Scientist: The starting design is an antibody Fv against a death effector domain of human caspase-10.

Target: SFREKLLIIDSNLGVQDVENLKFLCIGLVPNKKLEKSSSASDVFEHLLAEDLLSEEDPFFLAELLYIIRQKKLLQHLNC

Starting design: VH: QVELVQSGAEVKKPGESLKISCKGSGYTFTRYWIGWVRQAPGKGLEWMGIISPGYGVTRYSPSFQGQVTISADKSISTAYLQWSSLKASDTAMYYCARALPPPRRFTYDYWGQGTLVTVSS VL: DIALTQPASVSGSPGQSITISCTGTSSDDEVLDFVSWYQQHPGKAPKLMIYEVSERPSGVSNRFSGSKSGNTASLTISGLQAEDEADYYCSSFILGKPMSVFGGGTKLTVL

Predicted starting complex, target first:
Amino acid sequence: SFREKLLIIDSNLGVQDVENLKFLCIGLVPNKKLEKSSSASDVFEHLLAEDLLSEEDPFFLAELLYIIRQKKLLQHLNC
Amino acid sequence: QVELVQSGAEVKKPGESLKISCKGSGYTFTRYWIGWVRQAPGKGLEWMGIISPGYGVTRYSPSFQGQVTISADKSISTAYLQWSSLKASDTAMYYCARALPPPRRFTYDYWGQGTLVTVSS
Amino acid sequence: DIALTQPASVSGSPGQSITISCTGTSSDDEVLDFVSWYQQHPGKAPKLMIYEVSERPSGVSNRFSGSKSGNTASLTISGLQAEDEADYYCSSFILGKPMSVFGGGTKLTVL
Repeated sequence: SFREKLLIIDSNLGVQDVENLKFLCIGLVPNKKLEKSSSASDVFEHLLAEDLLSEEDPFFLAELLYIIRQKKLLQHLNC
Repeated sequence: QVELVQSGAEVKKPGESLKISCKGSGYTFTRYWIGWVRQAPGKGLEWMGIISPGYGVTRYSPSFQGQVTISADKSISTAYLQWSSLKASDTAMYYCARALPPPRRFTYDYWGQGTLVTVSS
Repeated sequence: DIALTQPASVSGSPGQSITISCTGTSSDDEVLDFVSWYQQHPGKAPKLMIYEVSERPSGVSNRFSGSKSGNTASLTISGLQAEDEADYYCSSFILGKPMSVFGGGTKLTVL
């Protein structure tokens, strides 16, 4: 499922990757929610809630992964 | 029409404080980031740091961390660059520049006219 | 640490094409995926000419184009004109230290 693919992506991201994702989401996800995020899955849930991510529209997440130099993980997204 | 208007030129002595400003108009100030760039006389462009006025998040170049303070007052659409104690080596032109919305905050599409700061005894 | 290396100067005659290079000190060519180019005339603020490697802002002449190959980005100016005489800076983003970096600049002289 799409949620299983997001978990696979999360398992391949380290602490610095998560901090970089949170930085790139400033202004798009409320800061209170970003501050409470400790994993990529937390960030993904906020992107889903803000309608910035869906199975049909994964392109924003794909761009984020590319920016943080994790382009191999794009294979898990439908883009 | 997007415009960034900076405060006027300054002539200061070493040890004095200074706060210069950059007022944005013609766009939603809180939706963009503002970067600060130094250009010493006859030298190239040097990135100092950036602020998200909407969120108050600030990042500094390692060369300028602890040397300057970047801030903003979103109620008057203004970003600031300030020194607590100027040095002669702070003599330079200082530009503010608007960064494109996330995730493209790496591109500076509109620039202020610059503020010349001269620090001499 | 990422540095962007540009030639100190380039020159060309009116009507010619010239290319200004911008090379990263890292072998990671993804550093330049977000490169921008700025033109600065003497006494004036920089002006954005190219962003995201090859995108041209509205109002910028199509004589200006950008490209990237490996760890080198290039700004090409075709049909060189006197008003193109200026300093040109490349810039990119370093994500691990969220910051921008500028190249040292290239002075273009139109002969």

How does it sit?

Colleague: Every structure and outcome here comes from a model's prediction for that variant, not from measurement. With each chain numbered sequentially, heavy-chain Trp33, Tyr55 and Val57 gather around a target loop at Ile26. CDR-H3 and light-chain Phe34, Leu95 and Pro98 cover a hydrophobic helical surface that includes target Phe23, Leu24, Phe60 and Ile67. Light-chain Asp28 and Glu30 form salt bridges with target Arg69 and Lys71, respectively.

Scientist: What does light-chain Asp33→Leu do in CDR-L1?

Colleague: Predicted affinity stays about the same. Aspartate hydrogen-bonds to target Tyr66, whereas leucine lies against Tyr66, Ile67 and Arg69. The added packing may simply offset the lost bond. The starting design remains the running best.

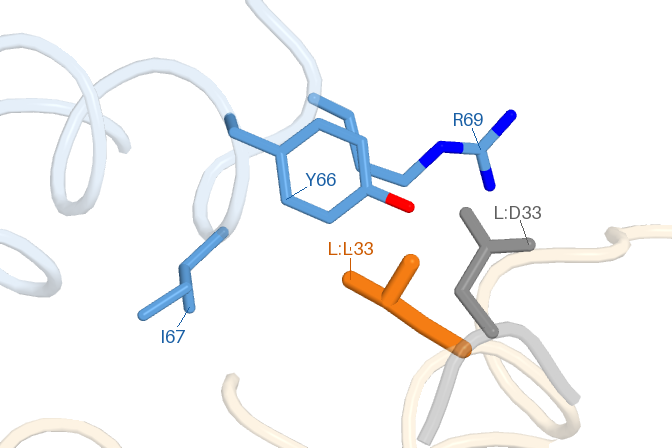
Light-chain Asp33→Leu, with the old side chain gray, the new one orange, and target Tyr66, Ile67 and Arg69 blue. Only one of the repeated predictions is pictured each time, with dashes for its possible hydrogen bonds; the text counts only contacts that most of the models share.

Scientist: And heavy-chain Tyr55→Glu / light-chain Asp33→Gln?

Colleague: The modelled interface improves greatly, and this becomes the running best. In CDR-H2, glutamate keeps tyrosine's contact with target Ile26 and Gly27 but loses its hydrogen bond to the Gly27 backbone. Glutamine exchanges aspartate's bond to target Tyr66 for one to the Ile67 backbone, and rests against Arg69. Its longer, neutral side chain may suit that spot, though either substitution could be responsible.

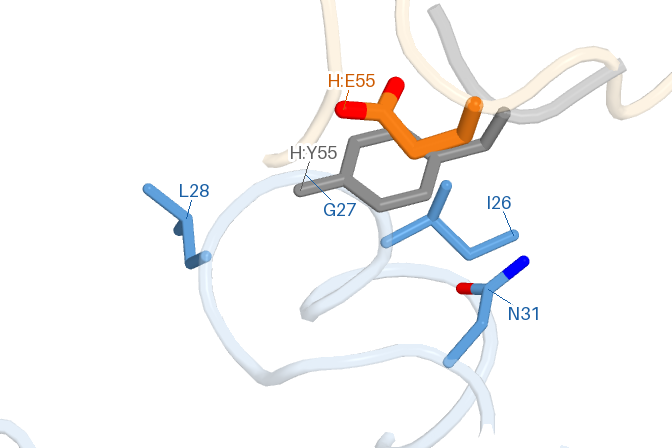
Heavy-chain Tyr55→Glu beside target Ile26, Gly27, Leu28 and Asn31.

Scientist: What about heavy-chain Glu55→Leu?

Colleague: Predicted affinity decreases sharply, so glutamate stays. Leucine touches the same target residues, Ile26 and Gly27, but heavy-chain Trp33 loses target Phe23 and heavy-chain Val57 loses target Ile26. A branched hydrophobic side chain here may unsettle its neighbors.

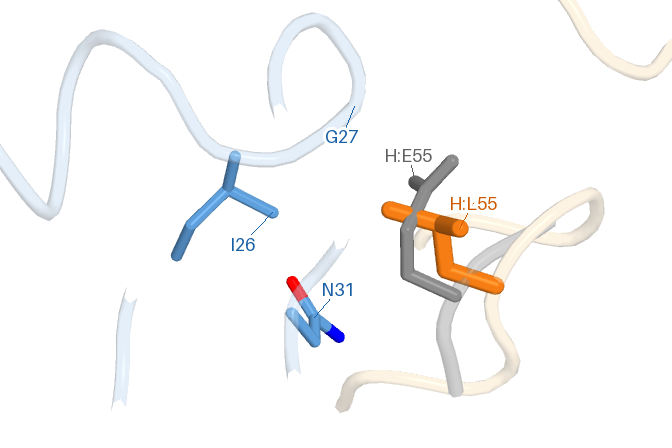
Heavy-chain Glu55→Leu with target Ile26, Gly27 and Asn31.

Scientist: In CDR-L3, how does light-chain Leu95→Ser / Gly96→Asn fare?

Colleague: The modelled interface deteriorates, and the pair is dropped. Leucine nestles among target Asn20, Phe23, Leu24 and Ile68; serine offers just a hydrogen bond to the Ile67 backbone. Asparagine, like glycine, only grazes the target, and light-chain Gln33 loses its contacts. Lost hydrophobic packing is a plausible cause, although the serine is not tested alone.

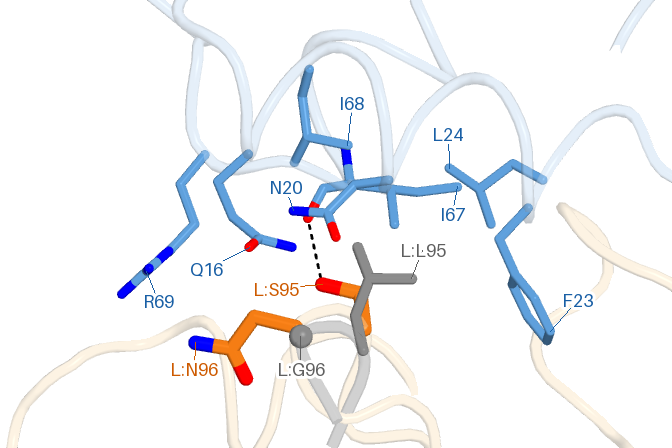
Light-chain Leu95→Ser / Gly96→Asn near target Asn20, Phe23, Leu24, Ile67 and Ile68.

Scientist: What comes of heavy-chain Glu55→Tyr / Pro102→Leu?

Colleague: A large decrease in predicted affinity, so neither is kept. Tyrosine extends glutamate's contacts to target Pro30 and Asn31. In CDR-H3, however, proline sits against target Phe23 and Leu24, which leucine hardly reaches. Removing a rigid proline could reshape the loop, but this design cannot separate the two effects.

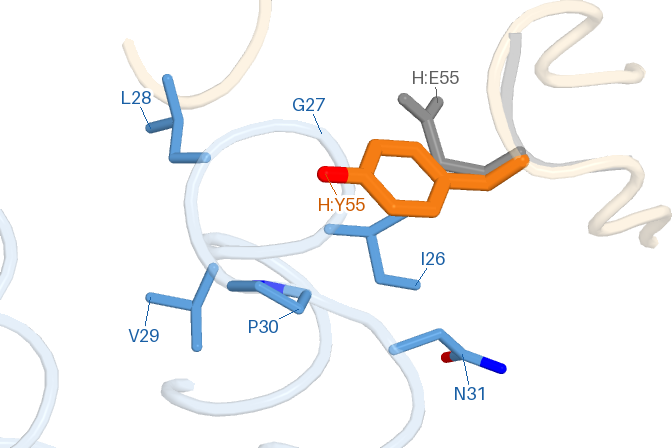
Heavy-chain Glu55→Tyr along target Ile26 through Asn31.

Scientist: Further along CDR-H3, what about heavy-chain Phe106→Ile?

Colleague: The modelled interface holds level, and the running best stands. Phenylalanine touches target Phe23, while isoleucine finds no lasting partner. New hydrogen bonds may compensate, from heavy-chain Trp33 and Glu55 to the target backbone at Ile26 and Asn31, respectively.

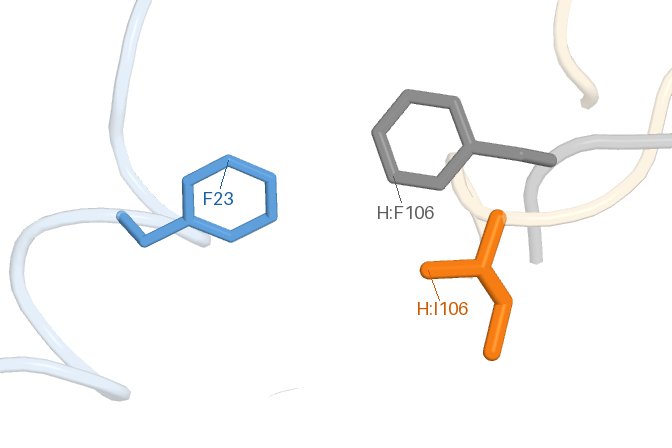
Heavy-chain Phe106→Ile beside target Phe23.

Scientist: And heavy-chain Pro102→Leu / light-chain Pro98→Gln?

Colleague: There is little change in predicted affinity, and the pair is not carried forward. Leucine meets target Leu24 and Leu28 in place of proline's Phe23 and Leu24, while glutamine preserves the CDR-L3 contact with target Phe23. So the heavy-chain proline is replaceable in this combination.

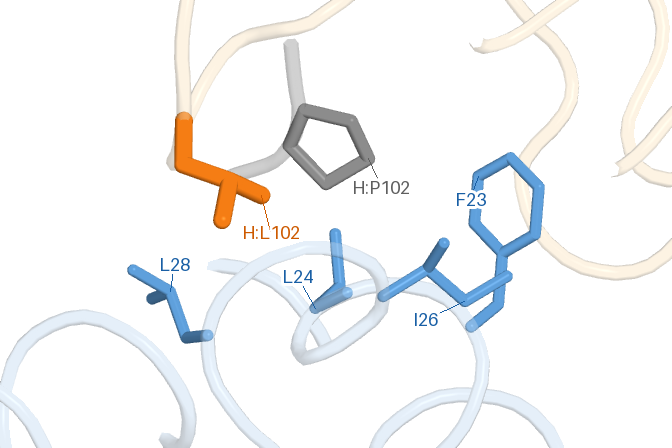
Heavy-chain Pro102→Leu with target Phe23, Leu24, Ile26 and Leu28.

Scientist: How does heavy-chain Val57→Lys / light-chain Asp28→Thr compare?

Colleague: Predicted affinity decreases, so both are set aside. Lysine keeps valine's contact with target Ile26 and adds Asn31, but heavy-chain Glu55 comes away from target Ile26 and Gly27. Uncharged threonine cannot replace aspartate's salt bridge to target Arg69. Either loss could matter.

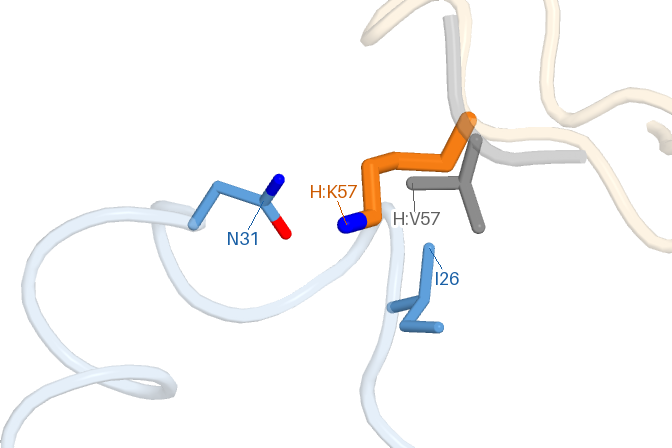
Heavy-chain Val57→Lys near target Ile26 and Asn31.

Scientist: What happens with heavy-chain Pro103→Tyr / light-chain Gln33→Tyr?

Colleague: The modelled interface is about as good as before, leaving the running best in place. Proline contacts target Phe60, Leu64 and Ile67; its replacement contacts Leu28 and Phe60. The light-chain tyrosine bonds to the target backbone at Tyr66 instead of Ile67 and lies across Tyr66, Ile67 and Arg69. The larger rings seem to redistribute contact without net benefit.

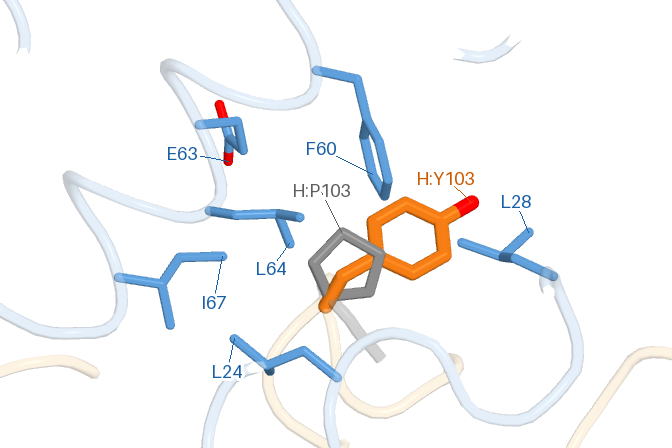
Heavy-chain Pro103→Tyr among target Leu28, Phe60, Leu64 and Ile67.

Scientist: And with heavy-chain Pro103→Trp / light-chain Phe34→Lys?

Colleague: Here the modelled interface deteriorates, and neither stays. Of proline's target partners, tryptophan retains only Phe60. Lysine gives up phenylalanine's contact with target Ile67 and merely brushes Glu63, while light-chain Gln33 loses its backbone bond. Together they appear to uncover target Ile67, a poor partner for a charged side chain.

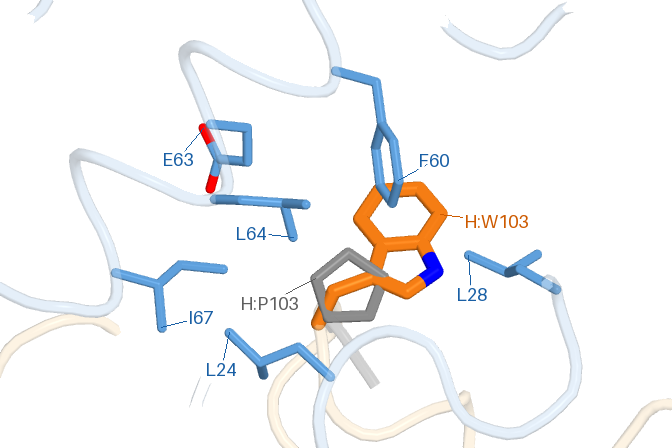
Heavy-chain Pro103→Trp among target Phe60, Glu63, Leu64 and Ile67.

Scientist: What does light-chain Pro98→Gln do alone?

Colleague: Predicted affinity increases slightly, making this the running best. Both side chains rest on target Phe23, and heavy-chain Pro103 gains contact with target Glu63. A small adjustment in how the loops sit may account for the gain.

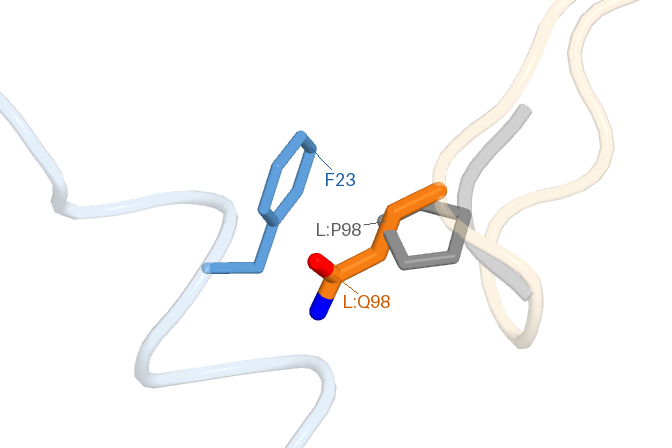
Light-chain Pro98→Gln beside target Phe23.

Scientist: And light-chain Gly96→Asn by itself?

Colleague: Predicted affinity is essentially unchanged, so the running best keeps glycine. Where glycine only skims target Gln16 and Asn20, asparagine leans on the former and hydrogen-bonds to the latter. Meanwhile heavy-chain Arg59 loses target Phe23. An added hydrogen bond need not bring a net gain.

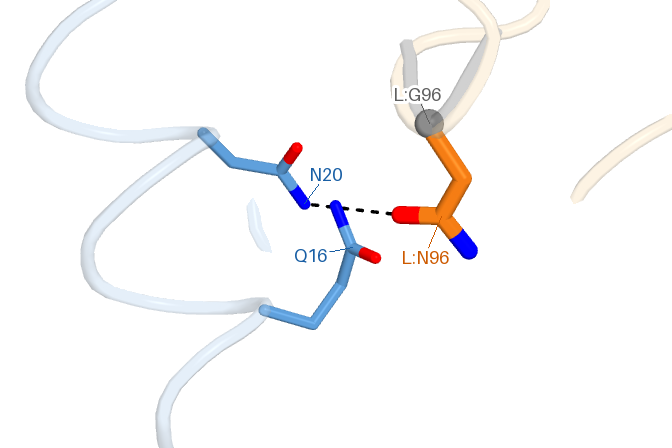
Light-chain Gly96→Asn with target Gln16 and Asn20.

Scientist: Back in CDR-H3, what about heavy-chain Arg104→Phe?

Colleague: The modelled interface neither improves nor deteriorates appreciably, and arginine stays. Phenylalanine settles against target Ile67, which arginine scarcely touches. But heavy-chain Pro102 and Pro103 lose target Leu28 and Phe60, respectively, so the loop seems to trade one hydrophobic contact for others.

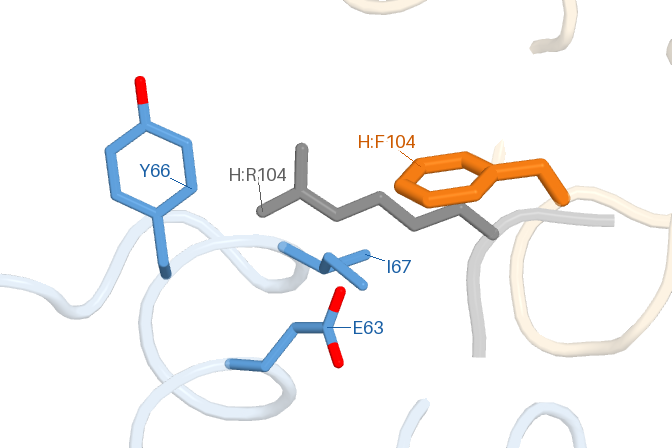
Heavy-chain Arg104→Phe near target Glu63, Tyr66 and Ile67.

Scientist: How does heavy-chain Glu55→Tyr fare as a single substitution?

Colleague: Predicted affinity holds steady, and glutamate is retained. Tyrosine hydrogen-bonds to the backbone of target Gly27 but lacks glutamate's contact with Ile26. This suggests that the earlier large gain owes much to light-chain Gln33, and that tyrosine alone does not explain the large loss alongside heavy-chain Leu102. The surrounding sequence differs, so both inferences are tentative.

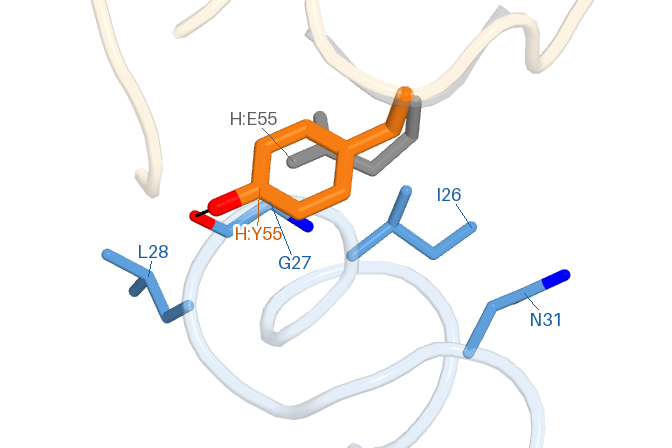
Heavy-chain Glu55→Tyr beside target Ile26, Gly27, Leu28 and Asn31.

Scientist: What about heavy-chain Arg59→Met / Phe106→Val?

Colleague: The modelled interface deteriorates slightly, and the pair is left behind. In CDR-H2, methionine touches target Phe23 as arginine does. Valine loses phenylalanine's contacts, now with target Leu24 and Ile67, and heavy-chain Arg105 loses its bond to the target Ile26 backbone. Valine's shorter reach may contribute, though isoleucine also loses contact there without a clear cost.

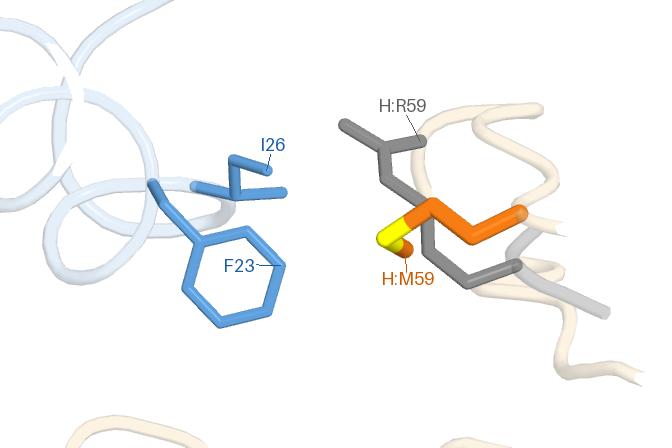
Heavy-chain Arg59→Met with target Phe23 and Ile26.

Scientist: And heavy-chain Pro103→Trp on its own?

Colleague: Predicted affinity barely moves, so proline stays. Tryptophan keeps target Phe60 and exchanges Glu63 and Ile67 for Leu28, while heavy-chain Arg105 gains a salt bridge to target Glu63. Since the bulk is tolerated here, the earlier loss with tryptophan probably involves its companion, light-chain Phe34→Lys.

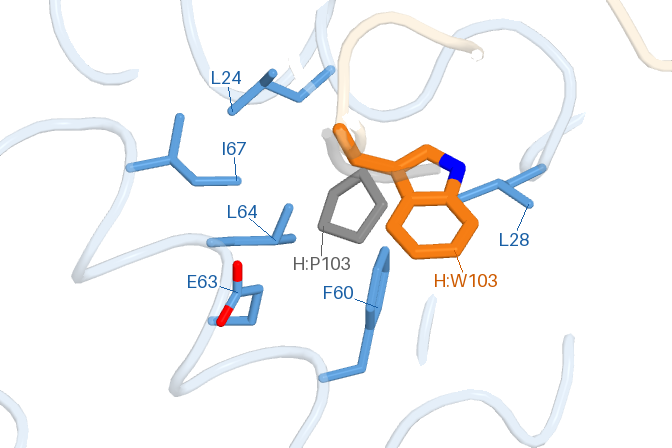
Heavy-chain Pro103→Trp among target Leu28, Phe60, Glu63 and Ile67.

Scientist: What does heavy-chain Thr107→Tyr do?

Colleague: Predicted affinity increases, and this design becomes the running best. Neither side chain at this CDR-H3 position makes steady contact with the target, so the contacts do not explain the result. Tyrosine might support the loop's shape, but that is conjecture.

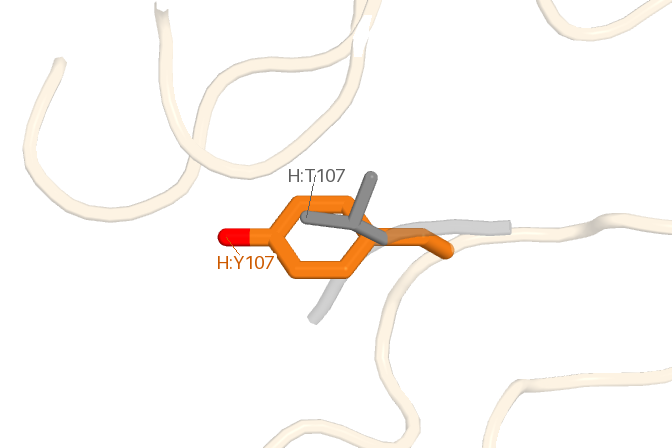
Heavy-chain Thr107→Tyr, with no target residue close enough to be drawn.

Scientist: How about heavy-chain Gly54→Lys / Arg105→Phe?

Colleague: The modelled interface comes out much the same, and neither is adopted. In CDR-H2, lysine reaches target Gly27 and bonds to its backbone, where glycine has no stable contact. Phenylalanine replaces arginine's hydrogen bond to the target Leu24 backbone with packing against Phe23 and Leu24. Light-chain Leu95 also loses target Ile67, so gains and losses may cancel.

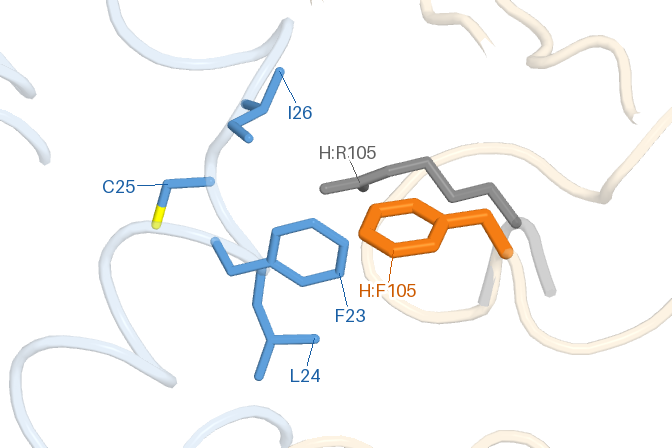
Heavy-chain Arg105→Phe along target Phe23 through Ile26.

Scientist: And heavy-chain Leu100→Gly / light-chain Gly96→Asn?

Colleague: The modelled interface improves, and both join the running best. Neither leucine nor glycine at that CDR-H3 position holds onto the target. Asparagine again meets target Gln16 and hydrogen-bonds to Asn20, and heavy-chain Pro103 gains target Leu64. Asparagine alone makes little difference in an earlier design, so the new glycine may help CDR-H3 settle, or the substitutions may work together.

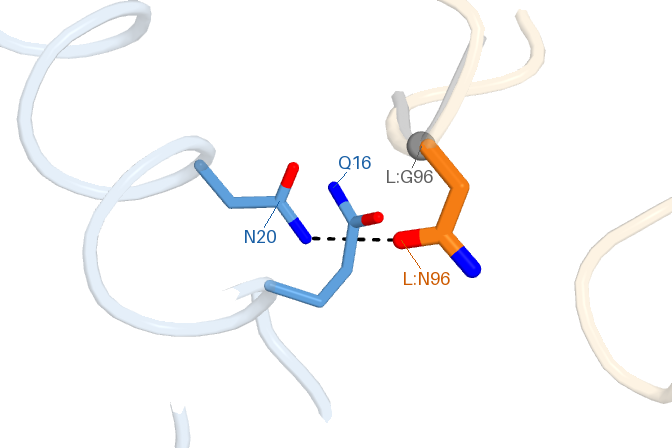
Light-chain Gly96→Asn beside target Gln16 and Asn20.

Scientist: Which design is best overall?

Colleague: That one, with predicted affinity far above the start and a confidently modelled interface. It carries heavy-chain Tyr55→Glu / Leu100→Gly / Thr107→Tyr and light-chain Asp33→Gln / Gly96→Asn / Pro98→Gln.

Final design: VH: QVELVQSGAEVKKPGESLKISCKGSGYTFTRYWIGWVRQAPGKGLEWMGIISPGEGVTRYSPSFQGQVTISADKSISTAYLQWSSLKASDTAMYYCARAGPPPRRFYYDYWGQGTLVTVSS VL: DIALTQPASVSGSPGQSITISCTGTSSDDEVLQFVSWYQQHPGKAPKLMIYEVSERPSGVSNRFSGSKSGNTASLTISGLQAEDEADYYCSSFILNKQMSVFGGGTKLTVL

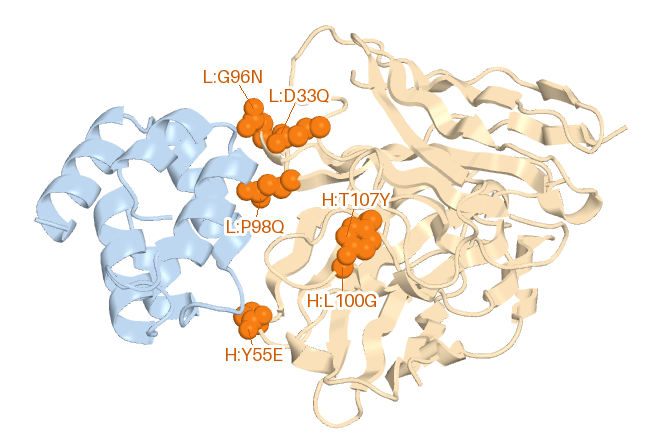
The whole final complex, with the target pale blue, the binder pale orange, and side chains that differ from the start as orange spheres.

Scientist: So what does this target want from a binder?

Colleague: The predictions favor a hydrophobic center with polar partners around it. Aromatic or aliphatic side chains at heavy-chain Trp33, Val57, Pro102, Pro103 and Phe106 and light-chain Phe34, Phe93 and Leu95 cover target Phe23, Leu24, Ile26, Leu28, Phe60 and Ile67. Around them, the amides of light-chain Gln33 and Asn96 bond to the target's Ile67 backbone and Asn20. An acidic CDR-L1 residue pairs with target Arg69, and heavy-chain Arg104 with target Glu63.

They also favor heavy-chain Tyr107 and, together with light-chain Asn96, heavy-chain Gly100, although neither heavy-chain residue steadily touches the target. Light-chain Gln98 adds a little.

They disfavor leucine at heavy-chain position 55, where glutamate serves and tyrosine depends on context. They also disfavor the combinations that make light-chain Leu95 small and polar, put a charge at light-chain Phe34, or remove the light-chain Asp28 salt bridge while placing lysine at heavy-chain position 57. Extra aromatic bulk at heavy-chain positions 103 to 105 can be tolerated, but brings no predicted gain.